# Editing an antibody Fv against a Dinophyceae sulfhydryl oxidase

Target, sulfhydryl oxidase from Dinophyceae: MSASLQTSNETTDICGAQWLLLWTTAAYSPEVPNRDEKEALETFFHKFQDLCRDGPYAHGYSRAVKEHGPPPVTSRRELMLWLCTAENRCLKAAGLATNRCRYFDLMSRWRYADGYL

Starting Fv, with heavy chain (HC) and light chain (LC) each numbered sequentially: VH: DVQLQESGPSLVKPSQTLSLTCSVTGDSIRSRFWSWIRKFPGNRLEYMGFVFLKENIEYNPSLKSRISITRDTSKNQYYLDLNSVTTEDTATYYCANGELYYWGQGTLVTVSA VL: DIVLTQSPATLSVTPGNSVSLSCRASQSIIDFLHWYQQKSHESPRLLIKYATKSTSGIPSRFSGSGSGTDFTLSINSVETEDFGMYFCQQLLDDIFTFGGGTKLEIK

The two are predicted to dock like this:
């Protein structure tokens, strides 16, 4: 697994908390959402604003939307790959190692379908 | 309705670069990933690679030294360049979305002297 | 590389009978497998997603089963329009691979 957010003991990391919400919302979305599910996902991901100001992820989601356009909600695969690319933008700007964006790895990391990882 | 259409030459000489265009209508290519696939004589399919965003491009390792996939969001097109072709690159080339749900009609490219 | 081996290479069937097509992976791909149909002079058409999930617009006579390394596409009551090539494809890796295909032809 590539570098990822840690949630074990750090409740004061606002950017971390916002990215955890983004990742878990995407990972538990349907693989191919129906019309109502797409509308809900669009509302969330298109209106989400990361207001945190500190660390490598500061404003990272909002900047990725501005540069790349909003994430696709047509499939969980595309949505999660978009998030991985957006996170890598933050990591690269901070001089940190980026993650390889492989859908299986992202699903294993962020969705508990197969139990503990 | 998303539609994909391949265009480019049908005949390429060995050692030249094969260059194809995929034109996409009915959706923007900006935030989605797009693939190239080819089918050889004898019905063997080979996934060539994809482009998603400028920092997320992956190529089949068998082609890595010769392949380039690029895009132009202002034209809603993406492209395949395959360098140094041989007769073994003769195939029908398809563009498709990244999950291979939608395919173009395919274009036969023959590589011969 | 994940290798997908399809069998048989050719399957002859009388319309109305049912058939099963096999795809075997060289390592576990969990349920990361799609099935495609390709008729002569047409592009591939997605039939089954993630081993078992139906695709909108595909007749219910097509179904998929299996997980891990062994996968099956079943066609109940084959119709004349079903003849053609069938491919499996893994999507566990970001560079996909395809099986060698099964030709379904009229007996």
């Amino acid at each position: 697994m590539s570098a990822s957010l840690q949630t074990s003991n750090e409740t004061t990391d606002i950017c971390g908390a916002q990215w955890l919400l983004l990742w878990t919302t995407a990972a538990y979305s349907p693989e191919v959402p129906n019309r109502d599910e797409k509308e809900a996902l669009e509302t969330f991901f298109h209106k989400f604003q990361d207001l945190c100001r500190d660390g490598p992820y500061a404003h990272g989601y909002s900047r990725a939307v501005k540069e790349h356009g909003p994430p696709p909600v047509t499939s969980r695969r595309e949505l999660m790959l978009w998030l991985c690319t957006a996170e890598n933008r933050c990591l690269k700007a901070a001089g940190l190692a980026t993650n390889r964006c492989r859908y299986f790895d992202l699903m294993s990391r962020w969705r508990y379908a197969d139990g503990y990882l | 309705d998303v539609q994909l259409q391949e265009s480019g030459p049908s005949l390429v000489k060995p050692s030249q670069t094969l260059s194809l265009t995929c034109s996409v209508t009915g959706d923007s290519i900006r935030s989605r990933f797009w693939s190239w696939i080819r089918k050889f004589p004898g019905n063997r399919l080979e996934y060539m690679g994809f482009v998603f965003l400028k920092e997320n491009i992956e190529y089949n390792p068998s082609l890595k030294s010769r392949i380039s996939i690029t895009r132009d969001t202002s034209k809603n097109q993406y492209y395949l360049d395959l360098n140094s072709v041989t007769t073994e690159d003769t195939a029908t080339y398809y563009c498709a979305n990244g999950e291979l749900y939608y395919w173009g009609q395919g274009t036969l490219v023959t590589v011969s002297a | 590389d994940i290798v997908l081996t399809q069998s048989p290479a050719t399957l002859s069937v009388t319309p109305g009978n049912s058939v099963s097509l096999s795809c075997r992976a060289s390592q576990s791909i969990i349920d990361f497998l799609h099935w495609y149909q390709q008729k002569s002079h047409e592009s591939p058409r997605l039939l089954i997603k993630y081993a078992t999930k139906s695709t909108s617009g595909i007749p219910s006579r097509f179904s998929g089963s299996g997980s891990g390394t062994d996968f099956t596409l079943s066609i109940n009551s084959v119709e004349t329009e079903d003849f053609g090539m069938y491919f499996c494809q893994q999507l566990l890796d970001d560079i996909f691979t395809f099986g060698g295909g099964t030709k379904l032809e009229i007996k």

All structures and binding effects here are computed, and none has been tested by experiment.

## Step 1: HC L53T

With HC L53T in CDR-H2, predicted binding is improved. HC Leu53 packs against target His68 and Thr85, while the smaller threonine keeps only His68. Around it, HC Phe52 reaches target His68, HC Glu55 forms a salt bridge with target Lys92, and LC Tyr50 meets target Val32. LC Ile30 and Phe32 lose target Phe104, and LC Lys53 loses its salt bridge to target Glu31. The shorter side chain may let CDR-H2 settle better against the target's helices. This variant becomes the working design.

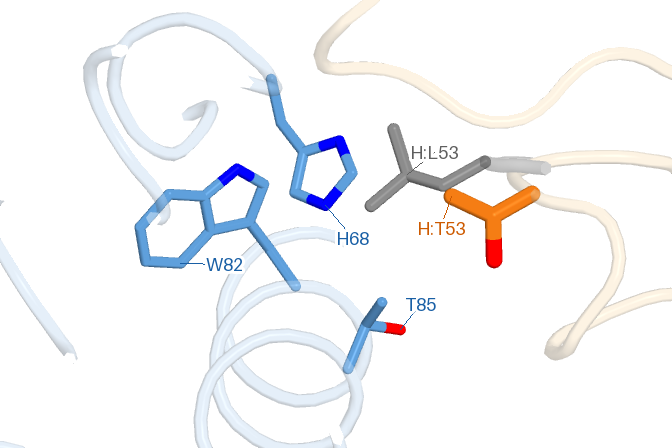
HC L53T beside target His68, Trp82 and Thr85, with the old side chain in gray, the new one in orange and target residues in blue. Only one of the repeated predictions is pictured each time, with dashes for its possible hydrogen bonds; some don't hold up in repeat predictions, and the text doesn't count them.

## Step 2: LC Y50K

LC Y50K in CDR-L2 is computed to be unfavorable. The tyrosine hydrogen-bonds to target Glu31 and packs against both it and Val32. Lysine makes a salt bridge with Glu31, but gives up Val32 and puts its positive charge near target Arg76. The ion pair apparently cannot repay the lost ring packing and the nearby repulsion, so LC Tyr50 stays.

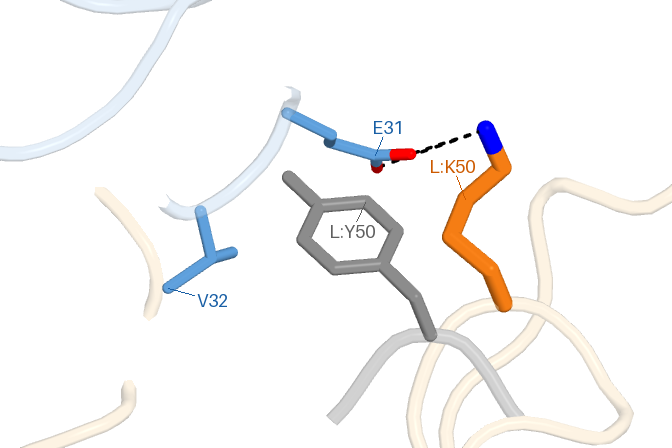
LC Y50K with target Glu31 and Val32.

## Step 3: LC I30R

LC I30R in CDR-L1 leaves predicted binding essentially unchanged. The isoleucine only grazes target Phe104 and Leu117, and arginine merely brushes Phe104. With so little contact either way, there seems little to gain or lose. The edit is not kept.

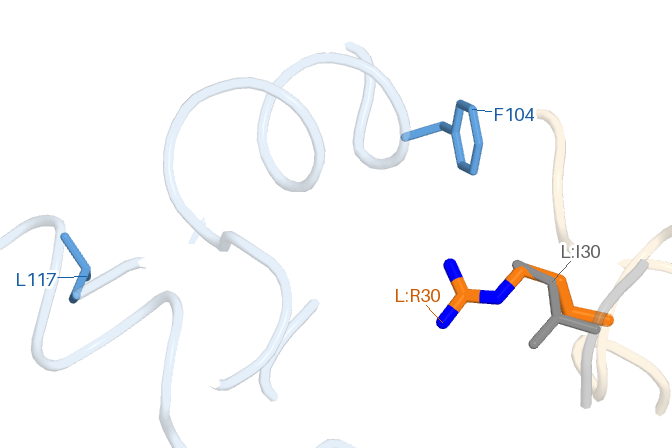
LC I30R with target Phe104 and Leu117.

## Step 4: HC R30N + HC R32W + HC Y101H + LC D94Y

The variant with HC R30N + HC R32W + HC Y101H + LC D94Y is expected to be a much weaker binder. It has no reliable placement on the target, so only the old contacts can be read. In CDR-H1, Arg30 hydrogen-bonds to the backbone of target Lys66 and Glu67, and Arg32 pairs with target Glu78. LC Asp94 in CDR-L3 pairs with target Arg77 and bonds to the backbone of target Tyr103, while HC Tyr101 in CDR-H3 hardly reaches target Val32. Removing so many charged anchors plausibly explains the loss, though no single edit can be blamed. All are discarded.

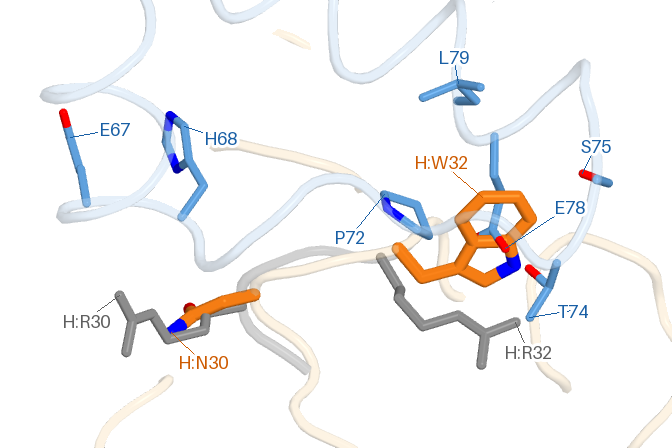
HC R32W + HC R30N, laid onto the earlier design's pose, near target Glu67, His68, Thr74 and Glu78.

## Step 5: LC D93Q

LC D93Q in CDR-L3 is computed to be roughly neutral. Aspartate makes only glancing contact with target Arg102, and glutamine does the same with target Arg77. Nearby, LC Ile30 regains target Phe104 and LC Asp94 loses its bond to target Tyr103. The charge at this position seems to matter little here, and the working design keeps its aspartate.

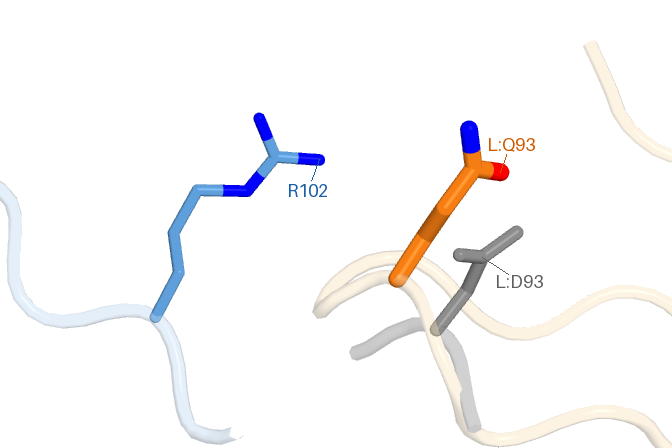
LC D93Q with target Arg102.

## Step 6: LC F96R

Predicted binding is sharply reduced by LC F96R in CDR-L3. The phenylalanine packs against target Arg77, a natural pairing of an aromatic face with a cation. The arginine variant cannot be placed with confidence, but a positive charge beside Arg77 would probably turn attraction into repulsion. The edit is dropped.

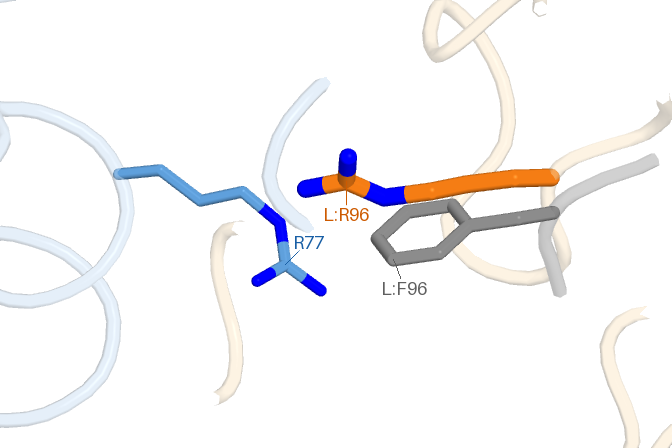
LC F96R with target Arg77.

## Step 7: HC S31V + HC E99F + HC Y101G + LC F32M

Together, HC S31V + HC E99F + HC Y101G + LC F32M are computed to be strongly unfavorable. In the working design, HC Ser31 lies against target Gly69 and shares a backbone hydrogen bond with target His68. HC Glu99 in CDR-H3 bonds to target Ser75, LC Phe32 packs on target Tyr103, and HC Tyr101 is peripheral. The variant yields no dependable complex. Losing the glutamate's hydrogen bond or the aromatic packing could contribute, but the effects cannot be separated, and none of the edits is kept.

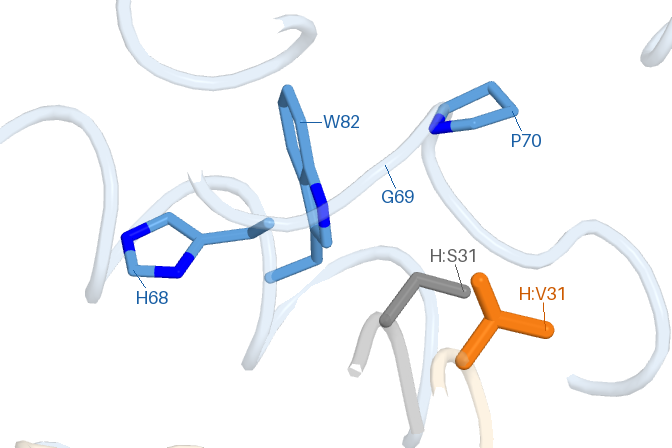
HC S31V with target His68, Gly69, Pro70 and Trp82.

## Step 8: HC K54G

HC K54G in CDR-H2 gives what is expected to be a stronger binder. Neither lysine nor glycine holds a lasting contact with the target, and the only gain is distant, where LC Ile30 packs on target Phe104. The contacts do not explain the result, although glycine might ease the turn of the loop. The edit joins the working design.

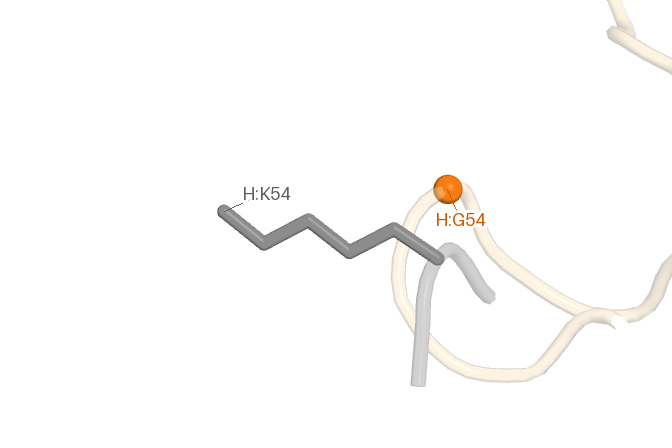
HC K54G, with no target residue close enough to draw.

## Step 9: LC I30R

On this background, LC I30R reduces predicted binding. The isoleucine now packs against target Phe104 and Tyr116, and arginine retains only Phe104. HC Arg32 also loses a hydrogen bond to target Thr74, while LC Lys53 recovers its salt bridge to target Glu31. The edit may cost more than in step 3 because isoleucine now has real packing to lose. It is set aside.

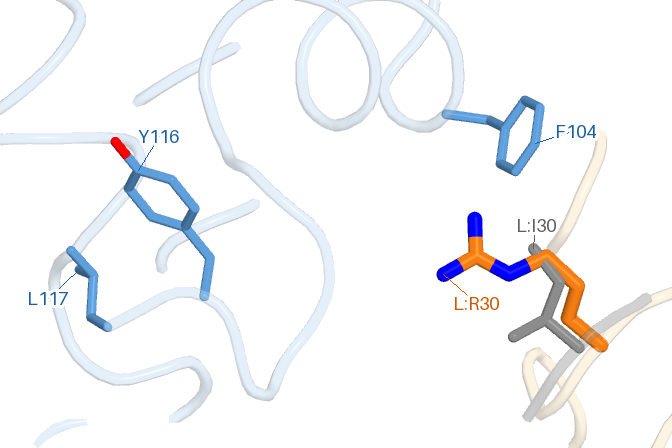
LC I30R with target Phe104, Tyr116 and Leu117.

## Step 10: HC F52L

HC F52L in CDR-H2 is expected to make a weaker binder. The phenylalanine spans target His68, Trp82 and Thr85, whereas leucine reaches only Thr85. In this pose the broader ring seems to cover the helical surface better, so it stays.

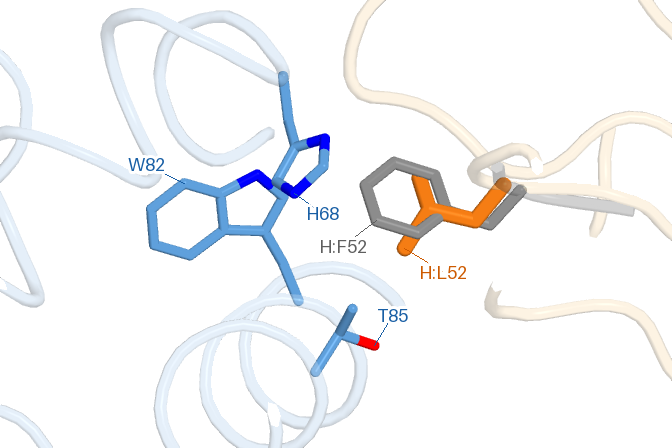
HC F52L with target His68, Trp82 and Thr85.

## Step 11: LC F32I

With LC F32I in CDR-L1, predicted binding is greatly reduced. Phenylalanine packs against target Tyr103, but isoleucine finds no stable partner. The losses spread: LC Tyr50 no longer hydrogen-bonds to target Glu31, LC Leu91 stops packing on target Arg77, and HC Phe33 stops packing on target Glu78. New contacts with target Lys92 and Glu31 do not compensate. The ring probably helps seat the whole light chain, and it is retained.

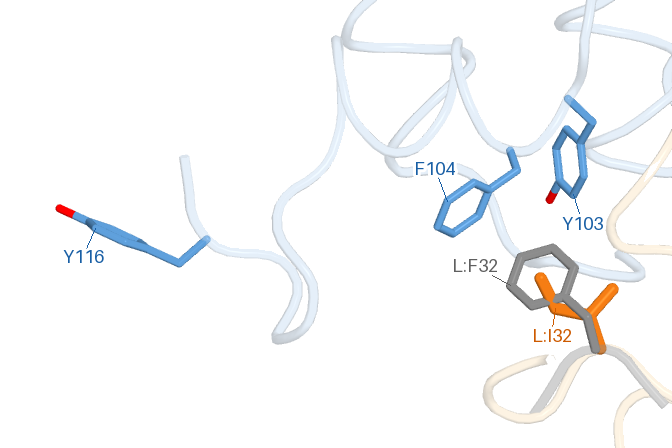
LC F32I with target Tyr103, Phe104 and Tyr116.

## Step 12: HC S31N + HC F33Y + HC E58L + LC I30R

The combination HC S31N + HC F33Y + HC E58L + LC I30R is computed to be favorable. Both CDR-H1 edits preserve their contacts. Asn31 packs on target Gly69 and bonds to the backbone of target Pro70, and Tyr33 packs on target Glu78 and Leu81 while its own backbone bonds to Glu78. In CDR-H2, Glu58 scarcely reaches target Arg100, but leucine packs against target Arg102. LC Arg30 gives up target Phe104 and Tyr116 and only skims Leu117.

Elsewhere, HC Thr53 gains a hydrogen bond to target His68, HC Phe52 trades target His68 and Thr85 for Leu81, and HC Glu99 no longer crowds the like charge of target Glu78. Since LC I30R did not help alone, the heavy-chain edits are the likelier source of the gain, but none is isolated. All four enter the working design.

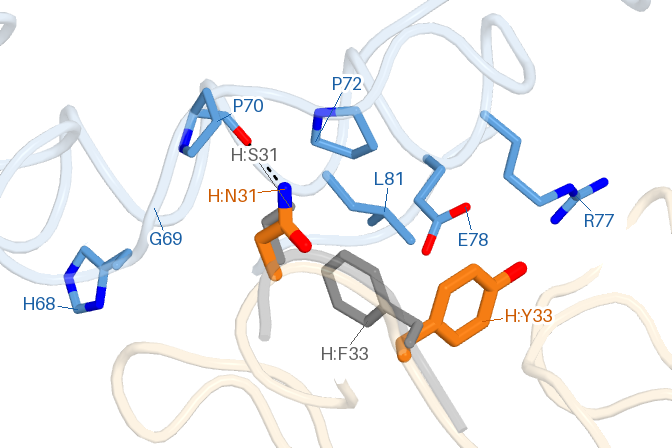
HC S31N + HC F33Y with target Gly69, Pro70, Glu78 and Leu81.

## Step 13: LC T55E

Predicted binding is about the same with LC T55E in CDR-L2. Neither side chain engages the target consistently, so the added charge appears to have no partner. The threonine remains.

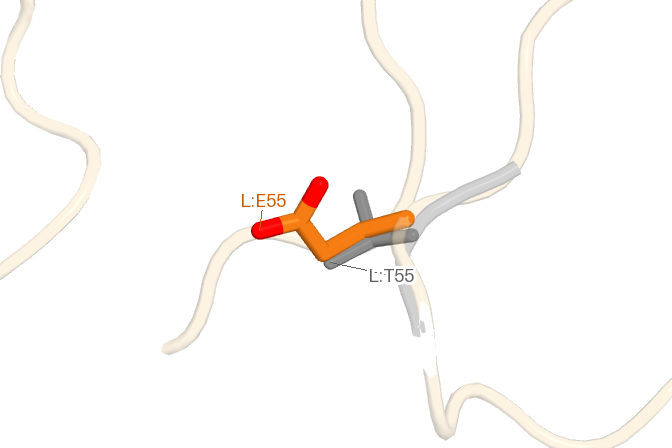
LC T55E, with no target residue within drawing range.

## Step 14: HC Y33E

HC Y33E in CDR-H1 is expected to give a far weaker binder. Glutamate keeps the backbone bond to target Glu78 and adds a salt bridge to target Arg77, but it loses target Leu81 and sits close to the negative charge of Glu78. LC Phe32 also lets go of target Tyr103, and LC Leu91 loses its packing and backbone bond with target Arg77. This spot seems to suit an uncharged ring, and the edit is rejected.

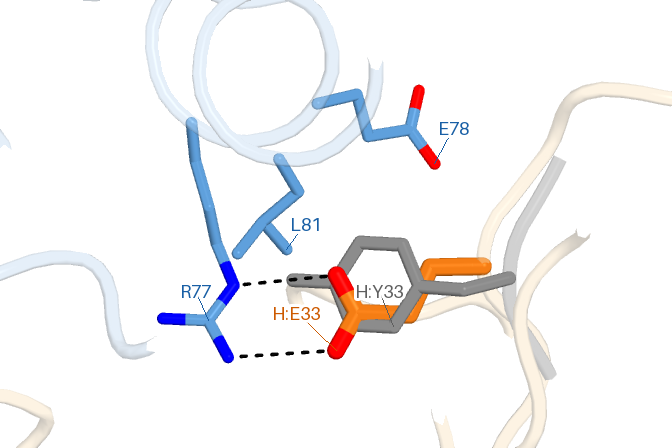
HC Y33E with target Arg77, Glu78 and Leu81.

## Step 15: HC F52L

This time HC F52L is computed to be about neutral. Phenylalanine now packs on target Leu81 and Trp82, and leucine on Leu81 and Thr85. HC Asn31 gains a backbone bond to target His68, while HC Tyr33 and Asn56 lose their bonds to target Glu78 and Thr85. Unlike in step 10, leucine exchanges packing instead of simply shedding it, which may explain the tolerance. The working design keeps phenylalanine.

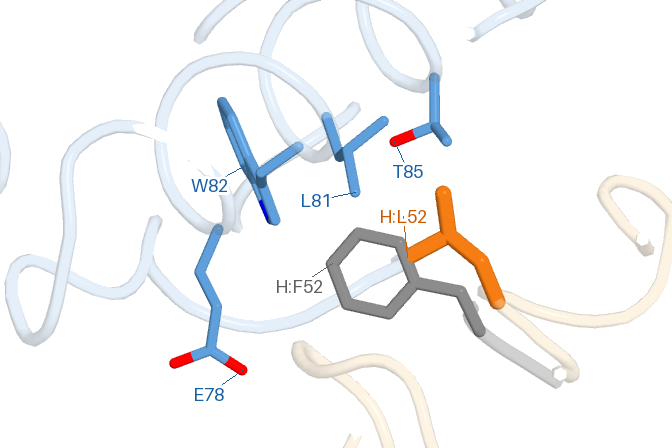
HC F52L with target Glu78, Leu81, Trp82 and Thr85.

## The resulting design

The best design is that of step 12, carrying HC S31N + HC F33Y + HC L53T + HC K54G + HC E58L + LC I30R. It is expected to be a much stronger binder than the start, with moderate confidence in the modeled interface.

Final sequence: VH: DVQLQESGPSLVKPSQTLSLTCSVTGDSIRNRYWSWIRKFPGNRLEYMGFVFTGENILYNPSLKSRISITRDTSKNQYYLDLNSVTTEDTATYYCANGELYYWGQGTLVTVSA VL: DIVLTQSPATLSVTPGNSVSLSCRASQSIRDFLHWYQQKSHESPRLLIKYATKSTSGIPSRFSGSGSGTDFTLSINSVETEDFGMYFCQQLLDDIFTFGGGTKLEIK

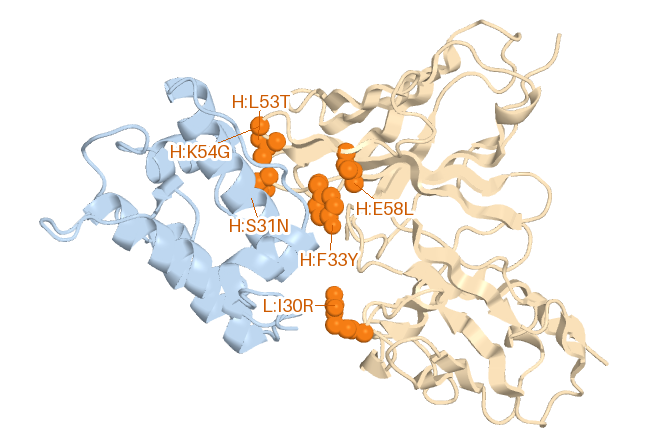
The whole final complex, with the target in pale blue, the binder in pale orange and side chains that differ from the start as orange spheres.

## What this target wants from a binder

The predictions favor a binder centered on the target helix bearing Arg77, Glu78, Leu81, Trp82 and Thr85. HC Arg32 answers target Glu78, while HC Glu99 and LC Asp94 answer target Arg77. At the margins, HC Arg30 bonds to the backbone of target Lys66 and Glu67, and HC Glu55 pairs with target Lys92. These polar anchors look worth keeping, though none was edited alone.

Aromatic rings are favored at HC 33 against target Leu81, LC 32 against target Tyr103, LC 50 against target Glu31 and Val32, and LC 96 near target Arg77. At HC 52, phenylalanine is safer than leucine. Smaller residues do well in CDR-H2, with threonine at HC 53 and glycine at HC 54. LC 55 and LC 93 tolerate the edits tried, while the effect at LC 30 depends on the background.

The predictions argue against placing like charges beside target Arg77 or Glu78, and against trading a well-packed ring for a salt bridge.